The target is the Pseudomonas immunity protein Imm6: MDNKQVLALVNDLPWTQKATIFLRVIDHVLNSFSTQVATQEKCREAVKLCWSWLQDHSVEPDRLAYYLDSEEIQDGPLAEHLFVEGSLEQDSLILVLLVVGFFAHEAYKQAGRSKEMSAAITEADEGAAEYVVDYIGRVGLVDKLSTYL

The starting design is a 74-residue minibinder: SNVSPLNRGKPLWILYIVLLIAKWFAGVAFSKYRKAVRDGDPEAAAAWLALYRQLLALIAEYERDIAEVHREQQ

Here is the predicted structure of the unmutated complex.
Amino acid sequence: MDNKQVLALVNDLPWTQKATIFLRVIDHVLNSFSTQVATQEKCREAVKLCWSWLQDHSVEPDRLAYYLDSEEIQDGPLAEHLFVEGSLEQDSLILVLLVVGFFAHEAYKQAGRSKEMSAAITEADEGAAEYVVDYIGRVGLVDKLSTYL
Amino acid sequence: SNVSPLNRGKPLWILYIVLLIAKWFAGVAFSKYRKAVRDGDPEAAAAWLALYRQLLALIAEYERDIAEVHREQQ
Repeated sequence: MDNKQVLALVNDLPWTQKATIFLRVIDHVLNSFSTQVATQEKCREAVKLCWSWLQDHSVEPDRLAYYLDSEEIQDGPLAEHLFVEGSLEQDSLILVLLVVGFFAHEAYKQAGRSKEMSAAITEADEGAAEYVVDYIGRVGLVDKLSTYL
Repeated sequence: SNVSPLNRGKPLWILYIVLLIAKWFAGVAFSKYRKAVRDGDPEAAAAWLALYRQLLALIAEYERDIAEVHREQQ
């Protein structure tokens, strides 16, 4: 199945099913950070919160937004990894943050707090699934994604 | 389009996410630069400073391109 066929199938899914398969795929990405322990731990933390929100919506939207919006995350535990443009590590981190943003947008919307979203999170609904699928392709996981369709 | 070739055709959401990551790594590079100076390692210090400067240039390019995308959507 090519990326356009995969995207068409993803776009036909309800939001909850999209969100579930995205989380399952990015569980495979988390091991990409095994030599950057602080980055890996922050990504696992964010993914756990996404799973928790998916189950019962008890996680406040601000907790999810932290990983995109917080200056502390920008200066803190992620300070220990090296970015190389186009690298697997950078694309994997982008993919994790795209999925977290996808969740944060929906969490704000369902809580009736859409006015509180940052610019980045505000944009997470328009074509966001398309960009998640694109980055799944960039990290070589489109076949894994296909197994959940 | 006045958007740079690097970012032409990219959606606004991707530009914001990459900008966020670039700012993260700029903080990392500067912190490691300061550590290398404290440790008396001038080769490492020069490398981290050079990377920091490259990231600042990338941040500026992304900020300009984001502003241009917003203008084109008006």

The site on Imm6 combines hydrophobic helix residues (L68, L93, I94, L97, L98), two tyrosines (Y131, Y135) and a loop carrying L78, L82, F83 and the acidic E85. All structures and outcomes here are computed, each outcome reflecting a predicted interface score, and none is confirmed by experiment. Swaps are always in the binder, and each candidate is made from and compared with the reference, the best design so far.

## I17M and L20F

What happens when I17M and L20F enter the first helix of the starting design, which the prediction cannot place reliably on Imm6?

The candidate is inferior by the score, and both swaps are dropped. Its placement is also uncertain, so contacts cannot explain the result.

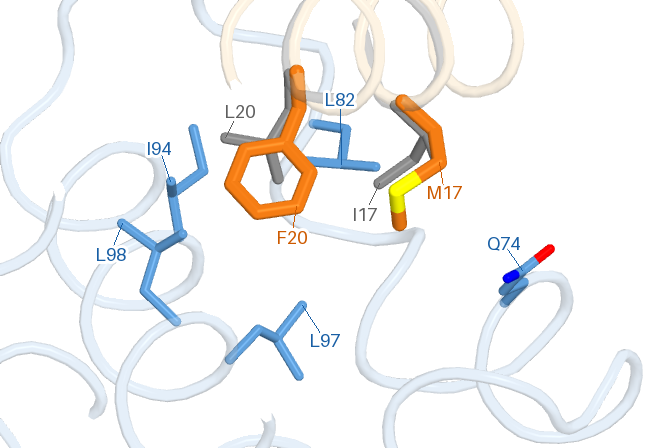
I17M and L20F near target Q74, L82, I94, L97 and L98, with the old binder laid onto the new pose, old side chains gray, new ones orange and target residues blue. Dashes in these pictures mark polar contacts in a single prediction; the text counts only contacts that most of the models share.

## P11I

What does P11I do to a loop proline with no dependable contacts?

It gives a design inferior by the score, so P11 stays. There is still no trustworthy pose from which to infer a reason.

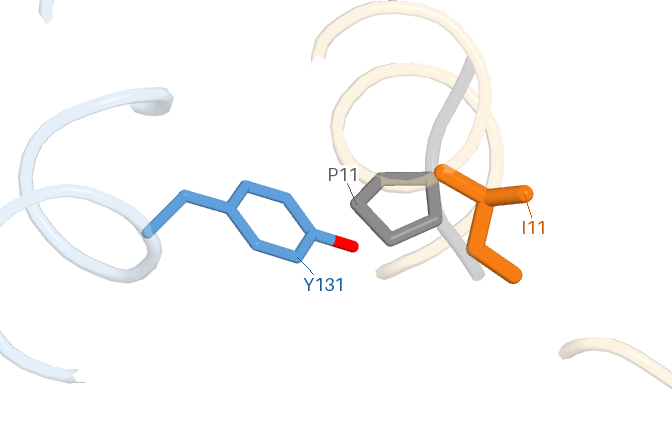
P11I beside target Y131.

## F25N

How does the unplaced binder respond to F25N, which trades an aromatic ring in the first helix for a small amide?

This candidate is far superior by the score and becomes the reference. N25 rests against target L82 and F83 and hydrogen-bonds to the F83 backbone. That bond probably helps fix the helix in one position along the target loop.

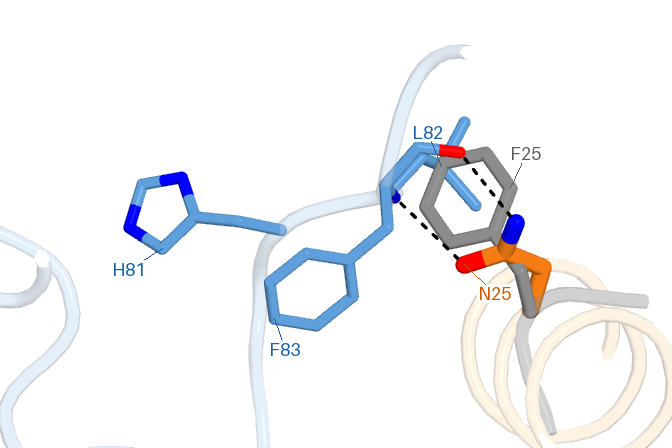
F25N with target H81, L82 and F83.

## L6R

What comes of L6R, at a loop leucine with no consistent target contact?

The result is superior by the score, and the swap is carried forward. R6 forms a salt bridge with target E85, suggesting that a long, positive side chain can use a charge that leucine cannot.

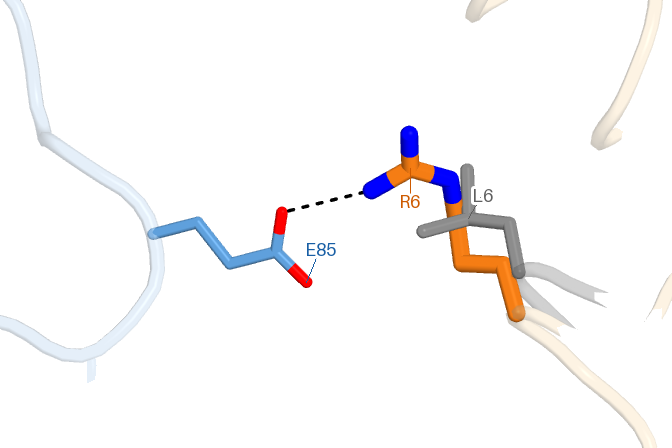
L6R beside target E85.

## L20I

Does shape matter in L20I, where the leucine lies against target L68 and Q74?

The isoleucine version is inferior by the score, so L20 remains. I20 keeps L68 but loses Q74, perhaps because branching nearer the backbone alters its reach.

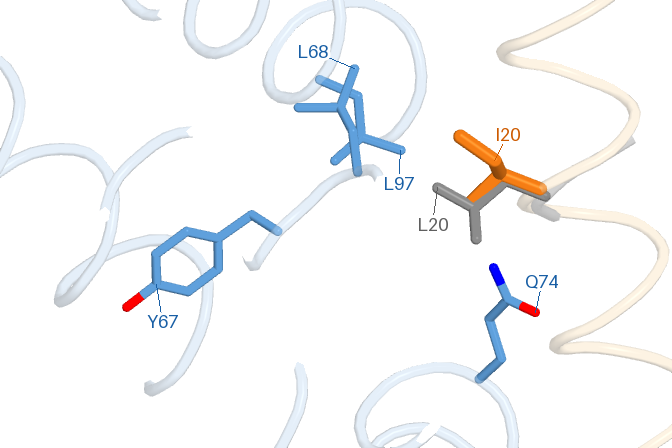
L20I among target Y67, L68, Q74 and L97.

## I14Y and I17W

Binder I14 touches target L98 and Y135, while I17 touches I94 and L97. What follows from I14Y and I17W together?

The pair is far inferior by the score and is discarded. The binder shifts, with Y14 hydrogen-bonding to target E85 and W17 contacting L68, I94, L97, L98 and A120. The rings may be too bulky for the earlier fit, though neither can be blamed alone.

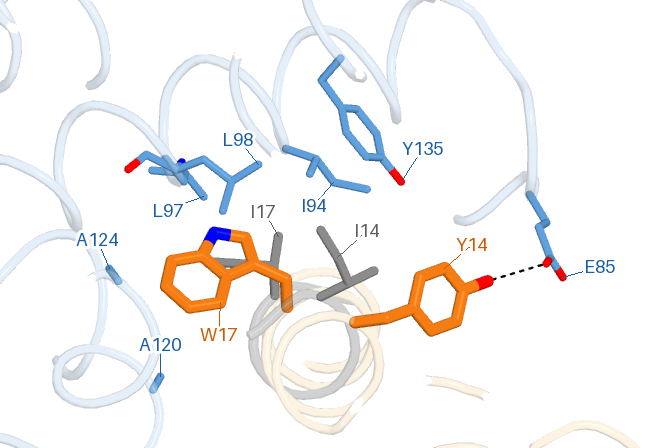
I14Y and I17W with target E85, I94, L97, L98 and Y135.

## N25R

What does N25R change, given that the asparagine touches target L82 and F83 and bonds to the F83 backbone?

It makes the design far inferior by the score, and N25 is retained. R25 still touches F83 but loses L82 and the hydrogen bond. Arginine is probably too long to present its donors to that backbone.

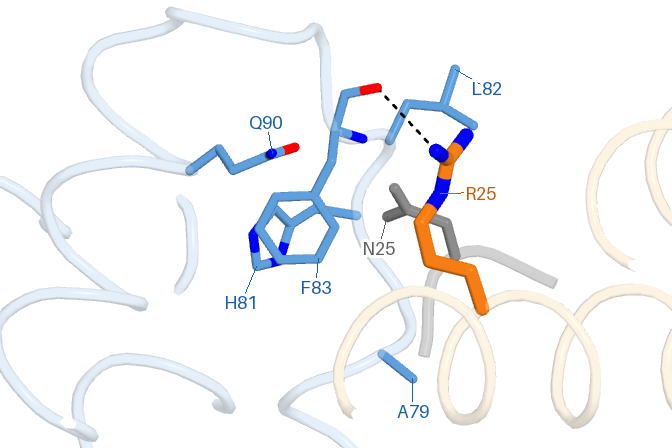
N25R with target A79, H81, L82, F83 and Q90.

## W24I

Binder W24 leans on target I73 and A79. How does the smaller side chain of W24I fare?

It is superior by the score and joins the reference. I24 meets target L78 and F83, binder K32 gains a hydrogen bond to the E80 backbone, and binder I14 trades Y135 for Y131. A compact hydrophobic residue may let the helix settle better against the loop.

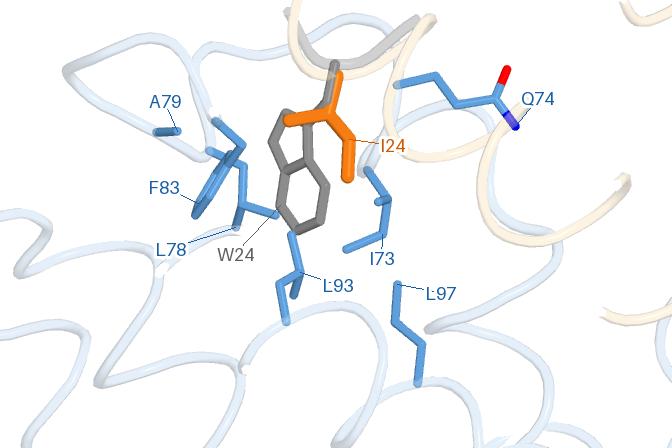
W24I among target I73, L78, A79 and F83.

## I14F

With binder I14 now against target L98 and Y131, what is the effect of I14F?

The candidate is far inferior by the score and is set aside. F14 contacts target I94 and Y135 instead, while binder W13 loses L68 and A120 and binder Y16 loses E123. The ring seems to disturb its neighbours' packing.

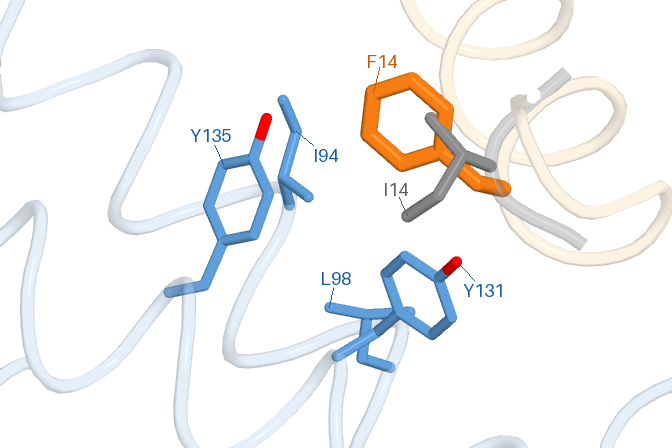
I14F with target I94, L98, Y131 and Y135.

## I14E

What if I14E puts a charge where that isoleucine meets target L98 and Y131?

The outcome is inferior by the score, so I14 stays. E14 touches and hydrogen-bonds to target Y135 but gives up both former partners. The bond apparently does not repay the lost hydrophobic contact.

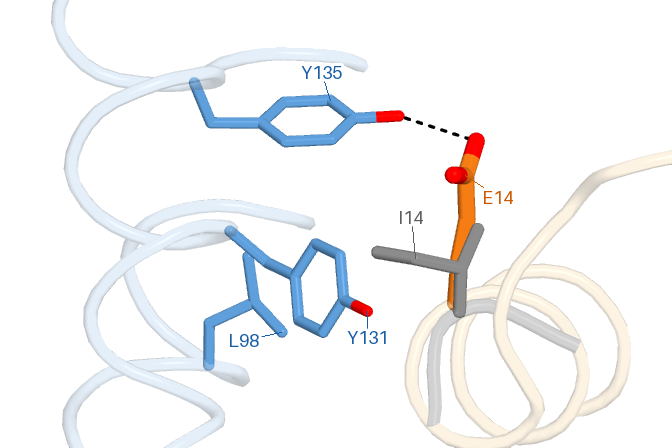
I14E with target L98, Y131 and Y135.

## P11W

Binder P11 now sits against target Y131. How does P11W compare?

It is inferior by the score and is not kept. The backbones of binder W11 and K10 hydrogen-bond to Y131, but binder I14 loses target L98. Since isoleucine also falls short here, proline's rigidity may help shape the approach to the helix.

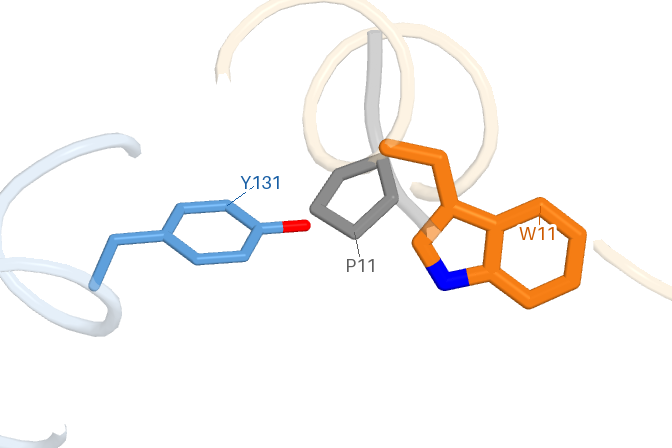
P11W beside target Y131.

## N25Y

What happens when N25Y replaces the amide that touches target L82 and F83 and bonds to the F83 backbone?

The design is far inferior by the score, leaving N25 in place. Y25 touches both residues but lacks the hydrogen bond. With phenylalanine, arginine and tyrosine all well behind asparagine, small size and backbone bonding look like the useful properties.

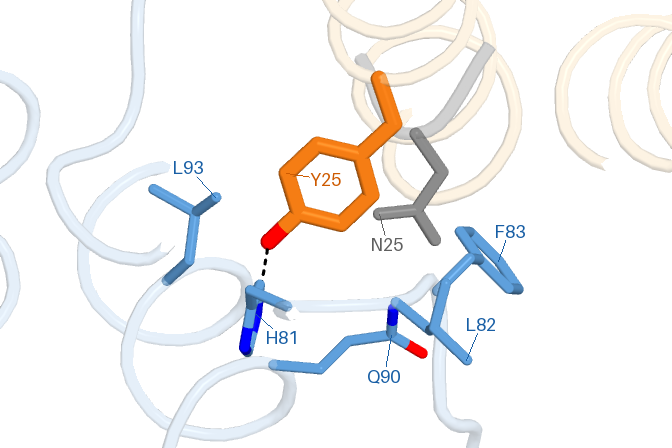
N25Y with target H81, L82, F83, Q90 and L93.

## S31G

Binder S31 only grazes target P77. What does S31G do?

The two designs are about level by the score, and the reference is unchanged. G31 has no lasting target contact, so the serine probably contributes little to the interface.

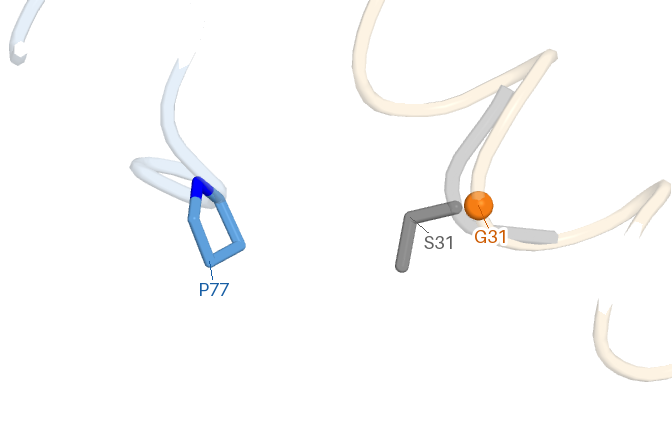
S31G near target P77.

## Y16I and V28W

Binder Y16 covers target A119, A120 and E123, and V28 meets A79, H81 and L82. How do Y16I and V28W perform together?

They are far inferior by the score, and neither is kept. I16 loses E123, W28 adds target E80, and binder W13 rearranges, leaving target L68 and G101. Lost packing at one end or crowding at the other could be responsible, but the pair does not separate them.

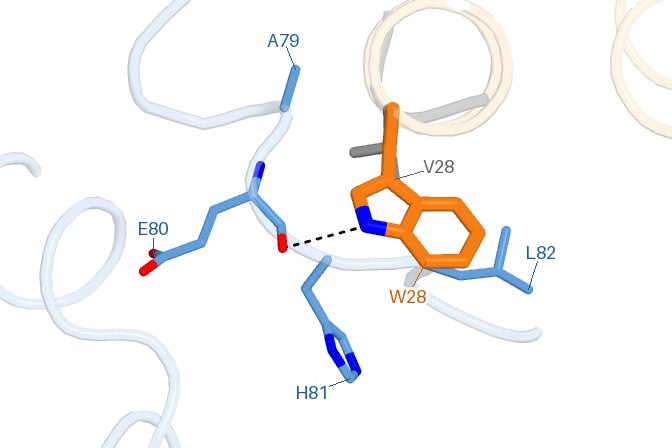
V28W with target A79, E80, H81 and L82.

## I21E

What does I21E do where isoleucine nestles against target Q90, L93 and I94?

This candidate is far inferior by the score, so I21 remains. The binder moves, and E21 hydrogen-bonds to Q90 while touching target L78 and F83. The cost of burying a charge beside L93 and I94 plausibly drives the movement.

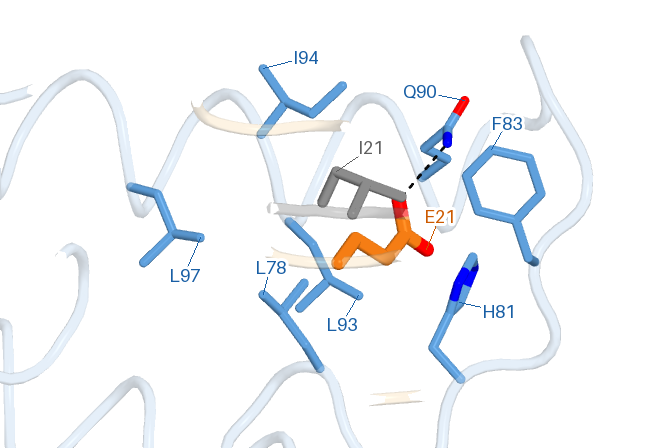
I21E among target L78, F83, Q90, L93 and I94.

## W13L and V18E

Binder W13 spans target L68, L98, G101, A120, E123 and A124, while V18 just brushes I94. What results from W13L with V18E?

The combination is superior by the score and becomes the reference. L13 contacts target L98, E123, A124 and Y131, and E18 lightly touches I94 and Y135. Binder I17 gains L98 and I21 gains F83, although L20 loses L97 and Y16 loses E123. The helix may seat better with less bulk at position 13, but neither swap is tested alone.

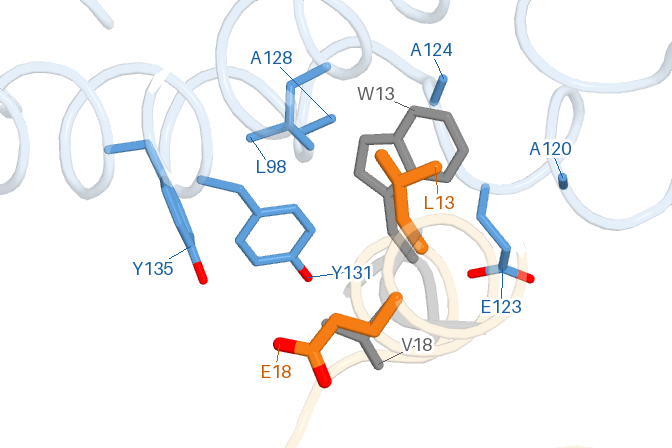
W13L and V18E with target L98, E123, A124, Y131 and Y135.

## The best design

The best design overall carries L6R, W13L, V18E, W24I and F25N: SNVSPRNRGKPLLILYIELLIAKINAGVAFSKYRKAVRDGDPEAAAAWLALYRQLLALIAEYERDIAEVHREQQ

It is far superior to the start by the score, and its interface is predicted with confidence.

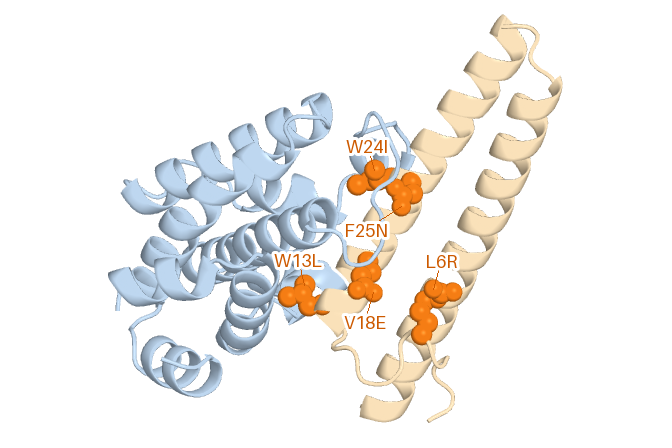
The whole final complex, with the target pale blue, the binder pale orange and side chains that differ from the start as orange spheres.

## What Imm6 wants from a binder

The predictions favor a helix with medium-sized aliphatic side chains along one face. Binder L13, I14, I17 and I21 cover the target patch around L93, I94, L97 and L98, with L20 against I73 and Q74. Just before the helix, proline is preferred at position 11, beside target Y131.

At the target loop, they favor a compact hydrophobic residue at binder position 24 and, most clearly, asparagine at 25 to bond with the F83 backbone. Binder V28, K32 and L51 add further contacts with this loop. Arginine is preferred to leucine at position 6, although its salt bridge to target E85 is not among the final design's contacts.

The predictions disfavor large residues at binder position 25, an aromatic ring at 14, isoleucine at 20 and a negative charge at 14 or 21. At positions 11, 14 and 21, a new hydrogen bond does not appear to make up for disrupted hydrophobic packing.